Student: The target is a DUF4232 domain-containing protein from Streptomyces: MNHLLLTVTNTGSKDCVLVDYPALRFGAAQSVPPAVEESKPQAVVTLAPGESGYASVLLFAADGSGFAGYTAKTLDVYFNVKSPSAARPSLPAKGVYVDSSISVSYWQSDMGDALAW

The starting antibody Fv, numbered sequentially along each chain, is: VH: DVQLQESGPSLVKPSQTLSLTCSVTGDSDIRYFWSWIRKFPGNRLEYMGYVFLINVTEYNPSLKSRISITRDTSKNQYYLDLNSVTTEDTATYYCANLESGYWGQGTLVTVSA VL: DIVLTQSPATLSVTPGNSVSLSCRASQSEGGVFHWYQQKSHESPRLLIKYADTRASGIPSRFRGRGRGTRFRLSINSVETEDFGMYFCQQTTEDNVTFGGGTKLEIK

The predicted pose of the binder on its target:
Amino acid sequence: MNHLLLTVTNTGSKDCVLVDYPALRFGAAQSVPPAVEESKPQAVVTLAPGESGYASVLLFAADGSGFAGYTAKTLDVYFNVKSPSAARPSLPAKGVYVDSSISVSYWQSDMGDALAW
Amino acid sequence: DVQLQESGPSLVKPSQTLSLTCSVTGDSDIRYFWSWIRKFPGNRLEYMGYVFLINVTEYNPSLKSRISITRDTSKNQYYLDLNSVTTEDTATYYCANLESGYWGQGTLVTVSA
Amino acid sequence: DIVLTQSPATLSVTPGNSVSLSCRASQSEGGVFHWYQQKSHESPRLLIKYADTRASGIPSRFRGRGRGTRFRLSINSVETEDFGMYFCQQTTEDNVTFGGGTKLEIK
């Protein structure tokens, strides 16, 4: 399994905007993954209350072209590079393997669009 | 390629605040952690902390009560403030990007009366 | 905090011979592990990142290996330019620590 799907749901009472792409820290990483620029949506993703947004994460390239891999047991998710704090979703107890080929999509309003990346 | 350079005073009196600037040229990617490390006499290295993204910081617990790391993205600079210094804070101070492995040249700061 | 213990503290070698430097961590927490070289009056130079990946421009005679709590840096056929200090480093989410260093010197 070399992909993750991030789902964020607006549980508030007002619309919220998902800008750009999430900044992700896997374990003790000293940088966050680059975005797949081609995944940038044409319109800003706005979530009404109860709606969800999505981003896909390529953890490592299936063709083995990545290097410097490690297993992360934690993930911090910042909504974007300007976010002051992170959410910490649960990961499998065994952790998640990542390597240098890691990338993340921009936030999408449709799950199918996110899974295309 | 990224280049880092420390600047600031070489001599600070005890009880004062040590303030240093790291100037970054080249690829100042916001995705990286921007760190301060110091080397004491006797070759011991100590990690001090980082600033990440816009203003996310984490500090060495031993320094947490007196350290502040901040950044100014418009100037491509980040800063170290270490309060209430003693002679035990005498060290060579480095700014570094630990992901890329690029370090500044280091600046020796001596704390003495 | 994770303590890194490097051994030996000093290693004397004749150029052309091979050596192995050891770094042991007090515990394993899924962090990342790096090796640095520091020559006199120079900044540390990243040699090996993520335990086994050579940094850009690092000669193939440098090789890292290990996982968990036991890490080694090998230098095959030491050259005169290799003498200096070697430090290991680990990073966890909360903490970055360095080993005490191994001095590689000419025999």
């Amino acid at each position: 399994m070399n992909h993750l799907l991030l789902t964020v749901t607006n549980t508030g009472s007002k619309d919220c905007v998902l800008v750009d792409y999430p900044a992700l820290r896997f374990g003790a990483a000293q940088s966050v993954p680059p975005a797949v620029e081609e995944s940038k949506p044409q319109a800003v993703v706005t979530l009404a209350p109860g709606e969800s947004g999505y981003a896909s994460v390529l953890l490592f390239a299936a063709d083995g072209s990545g290097f410097a891999g490690y297993t992360a047991k934690t993930l911090d998710v910042y909504f974007n590079v300007k976010s002051p704090s992170a959410a910490r979703p649960s990961l499998p107890a065994k952790g998640v393997y990542v390597d240098s080929s890691i990338s993340v999509s921009y936030w999408q309003s449709d799950m199918g669009d996110a899974l295309a990346w | 390629d990224v280049q880092l350079q420390e600047s600031g005073p070489s001599l600070v009196k005890p009880s004062q605040t040590l303030s240093l600037t790291c100037s970054v040229t080249g690829d100042s990617d916001i995705r990286y952690f921007w760190s301060w490390i110091r080397k004491f006499p006797g070759n011991r290295l100590e990690y001090m902390g980082y600033v990440f993204l816009i203003n996310v910081t984490e500090y060495n617990p031993s320094l947490k009560s007196r350290i502040s790391i901040t950044r100014d993205t418009s100037k491509n600079q980040y800063y170290l403030d270490l309060n209430s210094v003693t002679t035990e804070d005498t060290a060579t101070y480095y700014c570094a990007n630990l992901e890329s492995g690029y370090w500044g040249q280091g600046t020796l700061v001596t704390v003495s009366a | 905090d994770i303590v890194l213990t490097q051994s030996p503290a000093t290693l004397s070698v004749t150029p052309g011979n091979s050596v192995s430097l050891s770094c042991r961590a007090s515990q394993s927490e899924g962090g990342v592990f790096h090796w640095y070289q520091q020559k006199s009056h120079e900044s540390p130079r990243l040699l090996i990142k993520y335990a086994d990946t050579r940094a850009s421009g690092i000669p193939s005679r440098f090789r890292g290996r290990g996982r968990g709590t036991r890490f080694r840096l090998s230098i095959n056929s030491v050259e005169t330019e290799d003498f200096g200090m070697y430090f290991c480093q680990q990073t966890t989410e909360d903490n970055v620590t360095f080993g005490g260093g191994t001095k590689l010197e000419i025999k």

Tutor: The structures and binding effects discussed here are all computed predictions, not measurements.

Student: What does the first trial, heavy-chain L98G, do?

Tutor: It ranks about the same, so the starting design remains the parent, the best so far on which each trial builds. This CDR-H3 position only grazes target Q30, as leucine or glycine. Heavy-chain E99 and light-chain T91 stop packing against that glutamine, while light-chain E93 gains a backbone hydrogen bond to target R25.

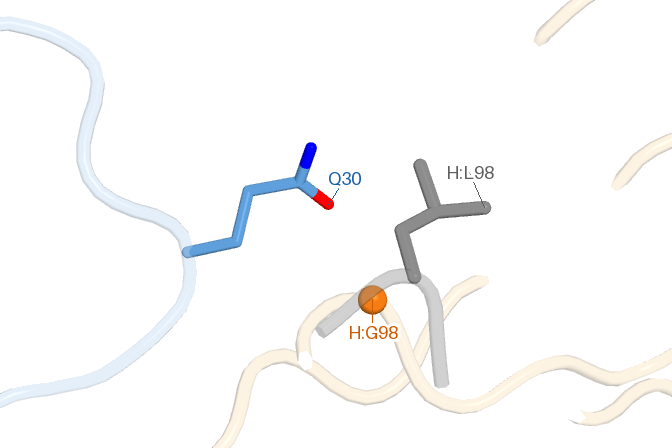
Heavy-chain L98G near target Q30, with the old side chain gray, the new one orange and target residues blue. Dashes in these pictures mark polar contacts in a single prediction; the text counts only contacts that most of the models share.

Student: What about heavy-chain L98F + light-chain G31T?

Tutor: The ranking hardly moves, and the parent stays. Phenylalanine also just brushes target Q30, and light-chain 31 has no stable contact either way. Heavy-chain R31 loses its hydrogen bonding to target V32 and its packing against target P34, with no evident net cost.

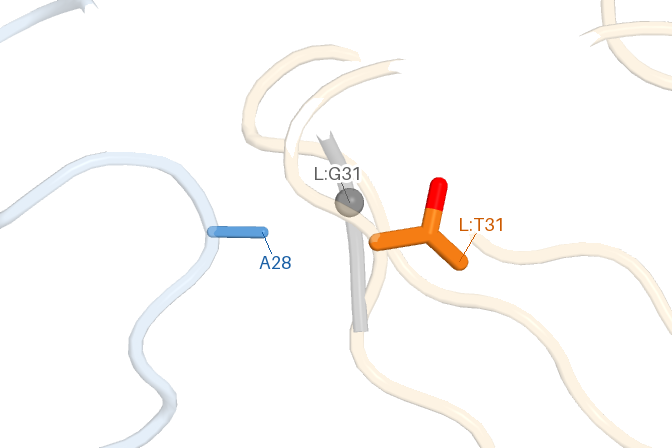
Light-chain G31T, shown with target A28.

Student: And heavy-chain E99R + light-chain E93Y?

Tutor: That ranks far worse and is dropped. In the parent, heavy-chain E99 rests against target Q30, and light-chain E93 forms a salt bridge with target R88, despite lying near the negative target D76. The variant cannot be placed reliably, so its contacts are unknown. Tyrosine cannot make that salt bridge, which may matter, but either swap could be responsible.

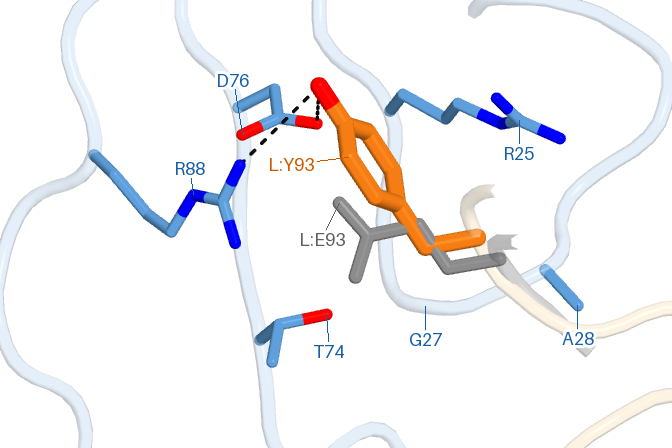
Light-chain E93Y, with target residues including R25, D76 and R88.

Student: How does heavy-chain R31I+F33D+F52W fare?

Tutor: It is predicted to bind far more weakly, and is discarded. The parent's R31 hydrogen-bonds to the backbone of target V32, its F33 lies against target R25, Q30 and S31, and its F52 meets target V32 and Y78. No dependable arrangement emerges for the variant. Burying a charged aspartate or fitting a bulky tryptophan could be costly here.

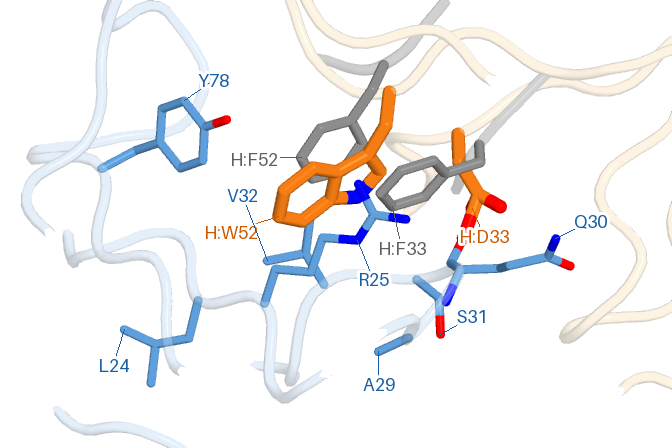
Heavy-chain F33D+F52W, with target residues including R25, Q30, V32 and Y78.

Student: What happens with heavy-chain I54V+N55S + light-chain V32I?

Tutor: It ranks better and becomes the parent. Heavy-chain V54 keeps isoleucine's contact with target K82 and adds a backbone-to-backbone hydrogen bond with target V81, while heavy-chain S55 gives up only a faint touch on target P84. Light-chain I32, a carbon larger than valine, now packs against target A28 instead of skimming it. A closer fit at either site could explain the gain.

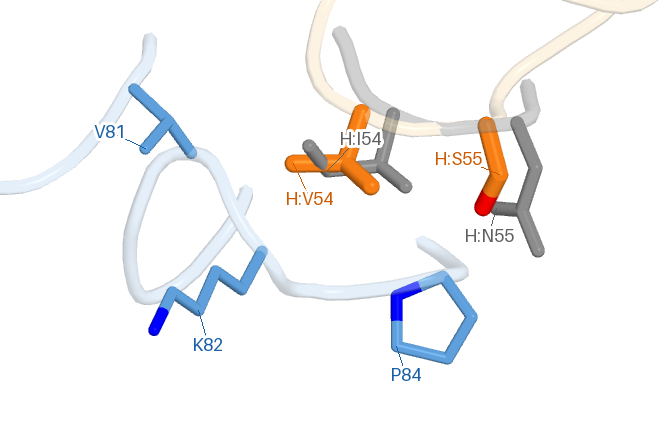
Heavy-chain I54V+N55S beside target V81, K82 and P84.

Student: What about heavy-chain Y50F+V56G?

Tutor: Predicted binding is weaker, so neither is kept. Without its hydroxyl, heavy-chain 50 touches target R25 but no longer hydrogen-bonds to it, and glycine loses valine's packing against target Y78. Heavy-chain R31 also loses contacts, although heavy-chain F52 and V54 gain some. Either swap could account for the decline.

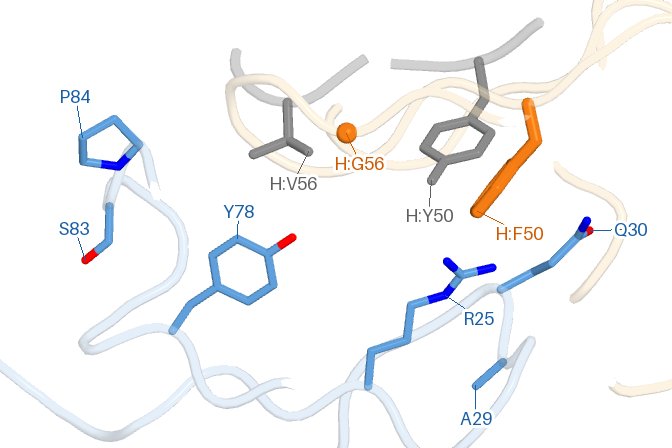
Heavy-chain Y50F+V56G, with target residues including R25 and Y78.

Student: And heavy-chain V56S alone?

Tutor: It ranks worse, and valine stays. Serine replaces packing against target Y78 with a hydrogen bond to it. This single swap suggests that nonpolar contact with the tyrosine is worth more here, perhaps because a hydroxyl must give up its bonds to water before making a new one.

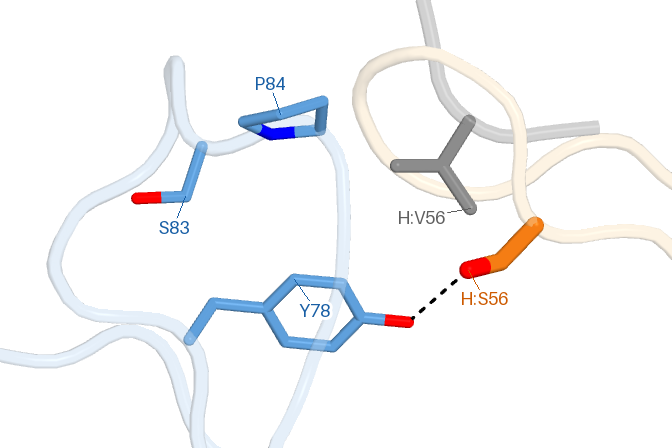
Heavy-chain V56S beside target Y78, S83 and P84.

Student: What comes of heavy-chain F33Q+F52I + light-chain T92E?

Tutor: It ranks about level with the parent, which is retained. Heavy-chain Q33 keeps the packing and backbone bond with target Q30, and trades contact with target R25 and S31 for a hydrogen bond to the backbone of target A29. Heavy-chain 52 shifts from target V32 and Y78 to target R25, and light-chain 92 stays marginal. The gains and losses seem to cancel, so neither aromatic ring looks indispensable.

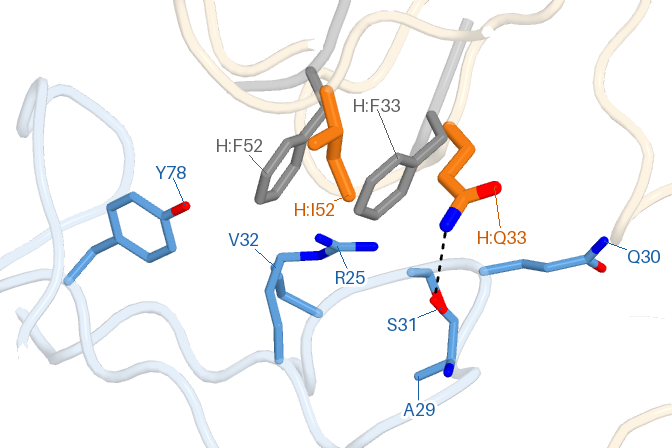
Heavy-chain F33Q+F52I, with target residues including R25, A29, Q30 and Y78.

Student: How about heavy-chain Y32F+L98V + light-chain I32T?

Tutor: This trial ranks far worse and is set aside. The heavy-chain positions keep their contacts, 32 against target S31 and 98 faintly with target Q30. Light-chain T32 loses isoleucine's packing against target A28, light-chain Y50 leaves target Y70, and heavy-chain V54 loses its backbone bond to target V81. The smaller, more polar threonine is a plausible cause, though it is not tested alone.

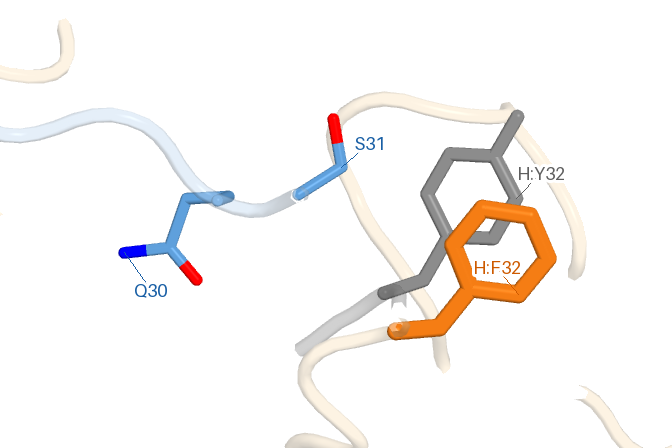
Heavy-chain Y32F beside target Q30 and S31.

Student: What does heavy-chain E58Q + light-chain G31S do?

Tutor: It is predicted to bind more tightly, and both swaps carry forward. Heavy-chain 58 loses its negative charge and goes from no stable contact to brushing target Q30, while light-chain 31 still has none. That explains little, so the benefit may be indirect: heavy-chain V56 now meets target P84, heavy-chain E99 hydrogen-bonds to target S31, and light-chain T53 reaches target A68.

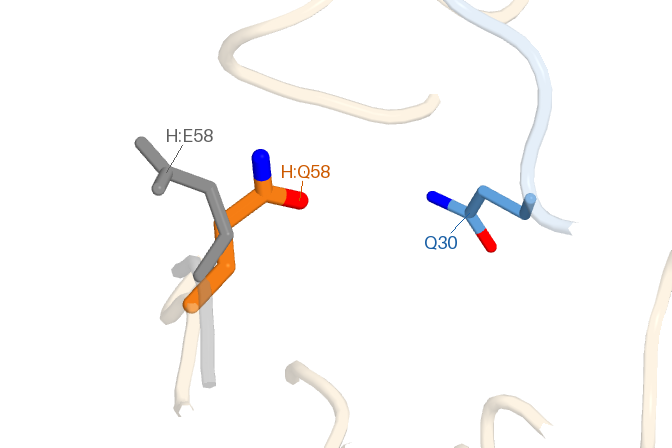
Heavy-chain E58Q, shown with target Q30.

Student: And heavy-chain L53I+V54F?

Tutor: The pair ranks worse, leaving the parent in place. Leucine nestles against target A23, Y78 and V81, whereas isoleucine, which branches nearer the backbone, only grazes the alanine. Phenylalanine finds target Y78, F79 and N80, but gives up valine's backbone bond with target V81 and its packing against target V81 and K82. Heavy-chain I30 loses that target valine too. Shape seems to matter here beyond hydrophobicity.

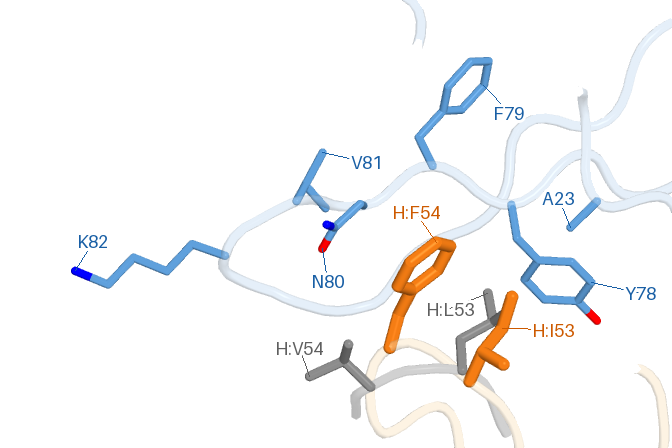
Heavy-chain L53I+V54F, with target residues including A23, Y78, V81 and K82.

Student: How does heavy-chain Y32K turn out?

Tutor: It ranks better and is the new parent. Neither the tyrosine in the preceding parent nor the lysine holds a stable contact with the target. Elsewhere, heavy-chain E99 switches from hydrogen bonding with target S31 to packing against it. The gain belongs to this swap, but the contacts do not explain it.

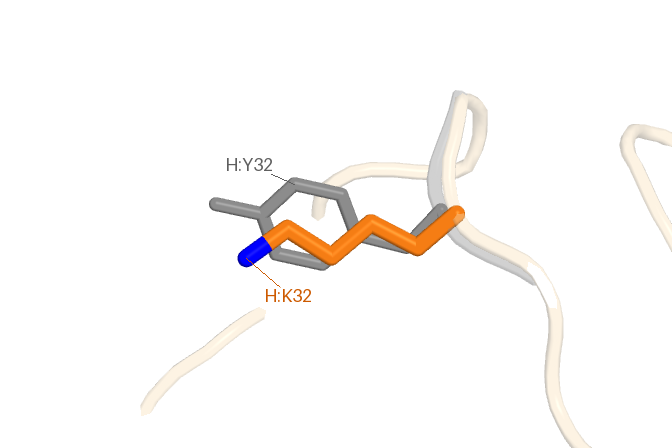
Heavy-chain Y32K, with no target residue close enough to be drawn.

Student: What about light-chain T92D?

Tutor: Predicted binding is essentially unchanged, so threonine stays. Both side chains sit at the fringe of target R25 and A28, and aspartate forms no salt bridge with the arginine. Light-chain E29 loses its salt bridge to target K73 without an apparent penalty.

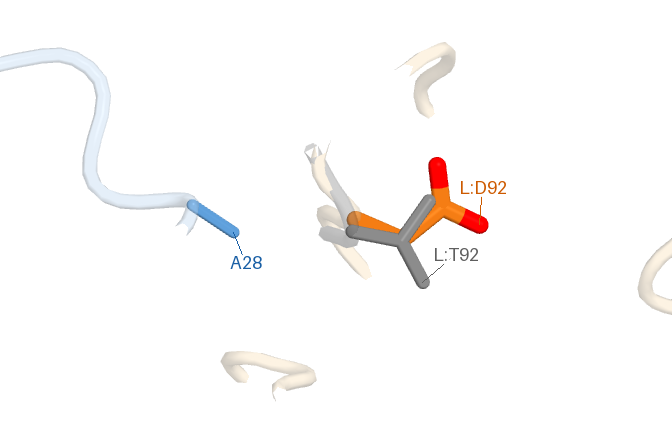
Light-chain T92D near target A28.

Student: What happens with heavy-chain S35G+F52W + light-chain T92R?

Tutor: It ranks far worse and is not adopted. Heavy-chain 35 loses its slight touch on target Q30, heavy-chain 52 leaves target V32 and Y78 for target R25, and light-chain 92 remains peripheral. Heavy-chain R31 also lets go of target Y21. Isoleucine at heavy-chain 52 shifts similarly in a neutral trial, so that move alone is a poor explanation. Tryptophan's bulk, glycine's flexibility or a new positive charge near target R25 could each contribute.

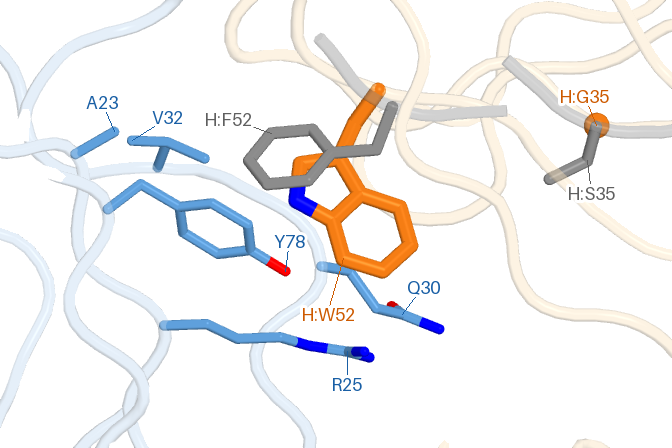
Heavy-chain S35G+F52W, with target residues including R25, Q30, V32 and Y78.

Student: And heavy-chain E99H?

Tutor: It roughly ties with the parent, so glutamate remains. Histidine keeps the contact with target S31 but not target Q30. Heavy-chain Y50 loses its hydrogen bond to target R25, while light-chain E93 gains a backbone bond to that arginine. A negative charge at heavy-chain 99 appears unnecessary.

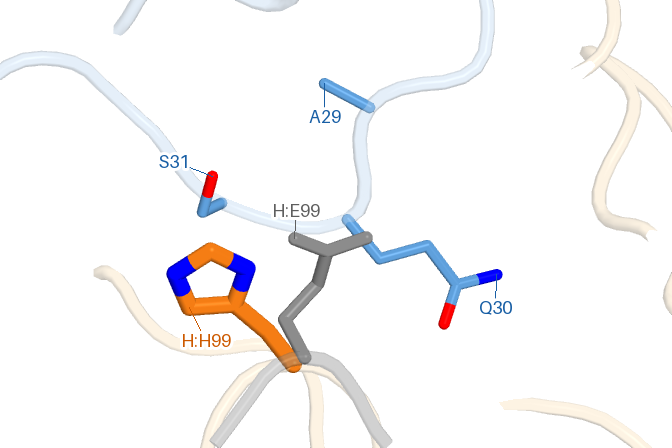
Heavy-chain E99H beside target A29, Q30 and S31.

Student: How does heavy-chain Y50M + light-chain Y50W do?

Tutor: It is predicted to bind more weakly, and both tyrosines stay. Methionine loses the heavy-chain tyrosine's hydrogen bond to target R25 and its packing against target Q30. The light-chain tryptophan keeps target A68 but exchanges target Y70 for F67. Either the lost contacts or the shifted ring could be the cause.

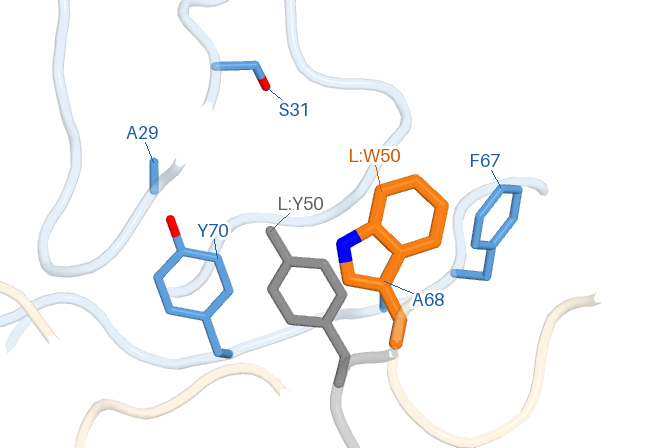
Light-chain Y50W, with target residues including F67, A68 and Y70.

Student: What about light-chain T53V?

Tutor: There is no real change in rank, and the parent stands. Threonine and valine have similar shapes and both lie against target F67 and A68, which suggests the hydroxyl adds little.

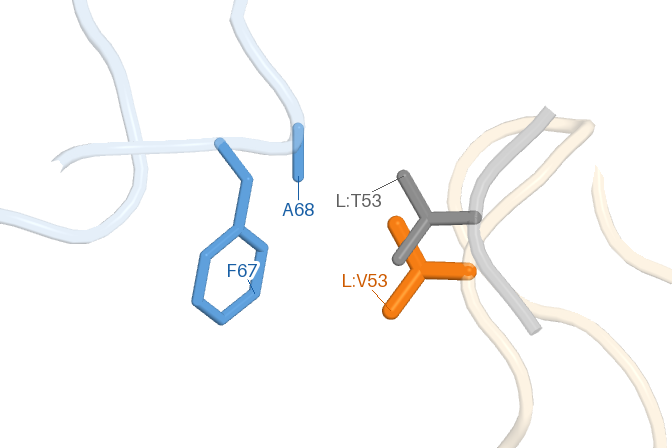
Light-chain T53V beside target F67 and A68.

Student: Which design is best overall?

Tutor: The one carrying heavy-chain Y32K+I54V+N55S+E58Q and light-chain G31S+V32I. It ranks far better than the start, and its interface is predicted with confidence. Its sequence is: VH: DVQLQESGPSLVKPSQTLSLTCSVTGDSDIRKFWSWIRKFPGNRLEYMGYVFLVSVTQYNPSLKSRISITRDTSKNQYYLDLNSVTTEDTATYYCANLESGYWGQGTLVTVSA VL: DIVLTQSPATLSVTPGNSVSLSCRASQSEGSIFHWYQQKSHESPRLLIKYADTRASGIPSRFRGRGRGTRFRLSINSVETEDFGMYFCQQTTEDNVTFGGGTKLEIK

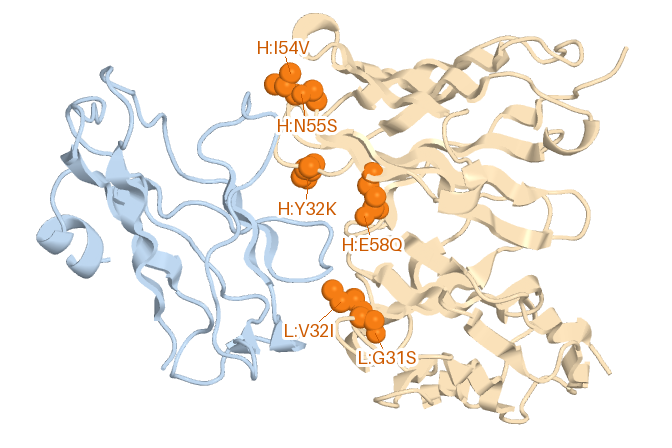
The whole final complex, with the target pale blue, the binder pale orange and side chains that differ from the start as orange spheres.

Student: What does this target want from a binder?

Tutor: The predictions favor well-fitted nonpolar side chains around target Y78 and V81: leucine at heavy-chain 53 and valines at 54 and 56, with 54 also making a backbone hydrogen bond. The clearest evidence is at heavy-chain 56, where valine outranks serine as a single swap.

Along target R25 to V32, the best design uses heavy-chain R31, F33, Y50, F52 and E99, though histidine at 99, or glutamine at 33 together with isoleucine at 52, is tolerated. It also places nonpolar light-chain I32 and aromatic light-chain Y50 across target A28, A29, A68 and Y70, flanked by compact light-chain T53 and T91. Acidic light-chain E93 pairs with target R88, and light-chain E29 with target K73, although the latter pair seems dispensable. Heavy-chain K32 is favored despite having no stable contact.

The predictions discourage serine at heavy-chain 56 and, less certainly because these come in combinations, glycine there, aspartate at heavy-chain 33, tryptophan at heavy-chain 52, phenylalanine at heavy-chain 54, threonine at light-chain 32, and replacing light-chain E93 or either chain's Y50. Overall, they favor snug packing over added bulk.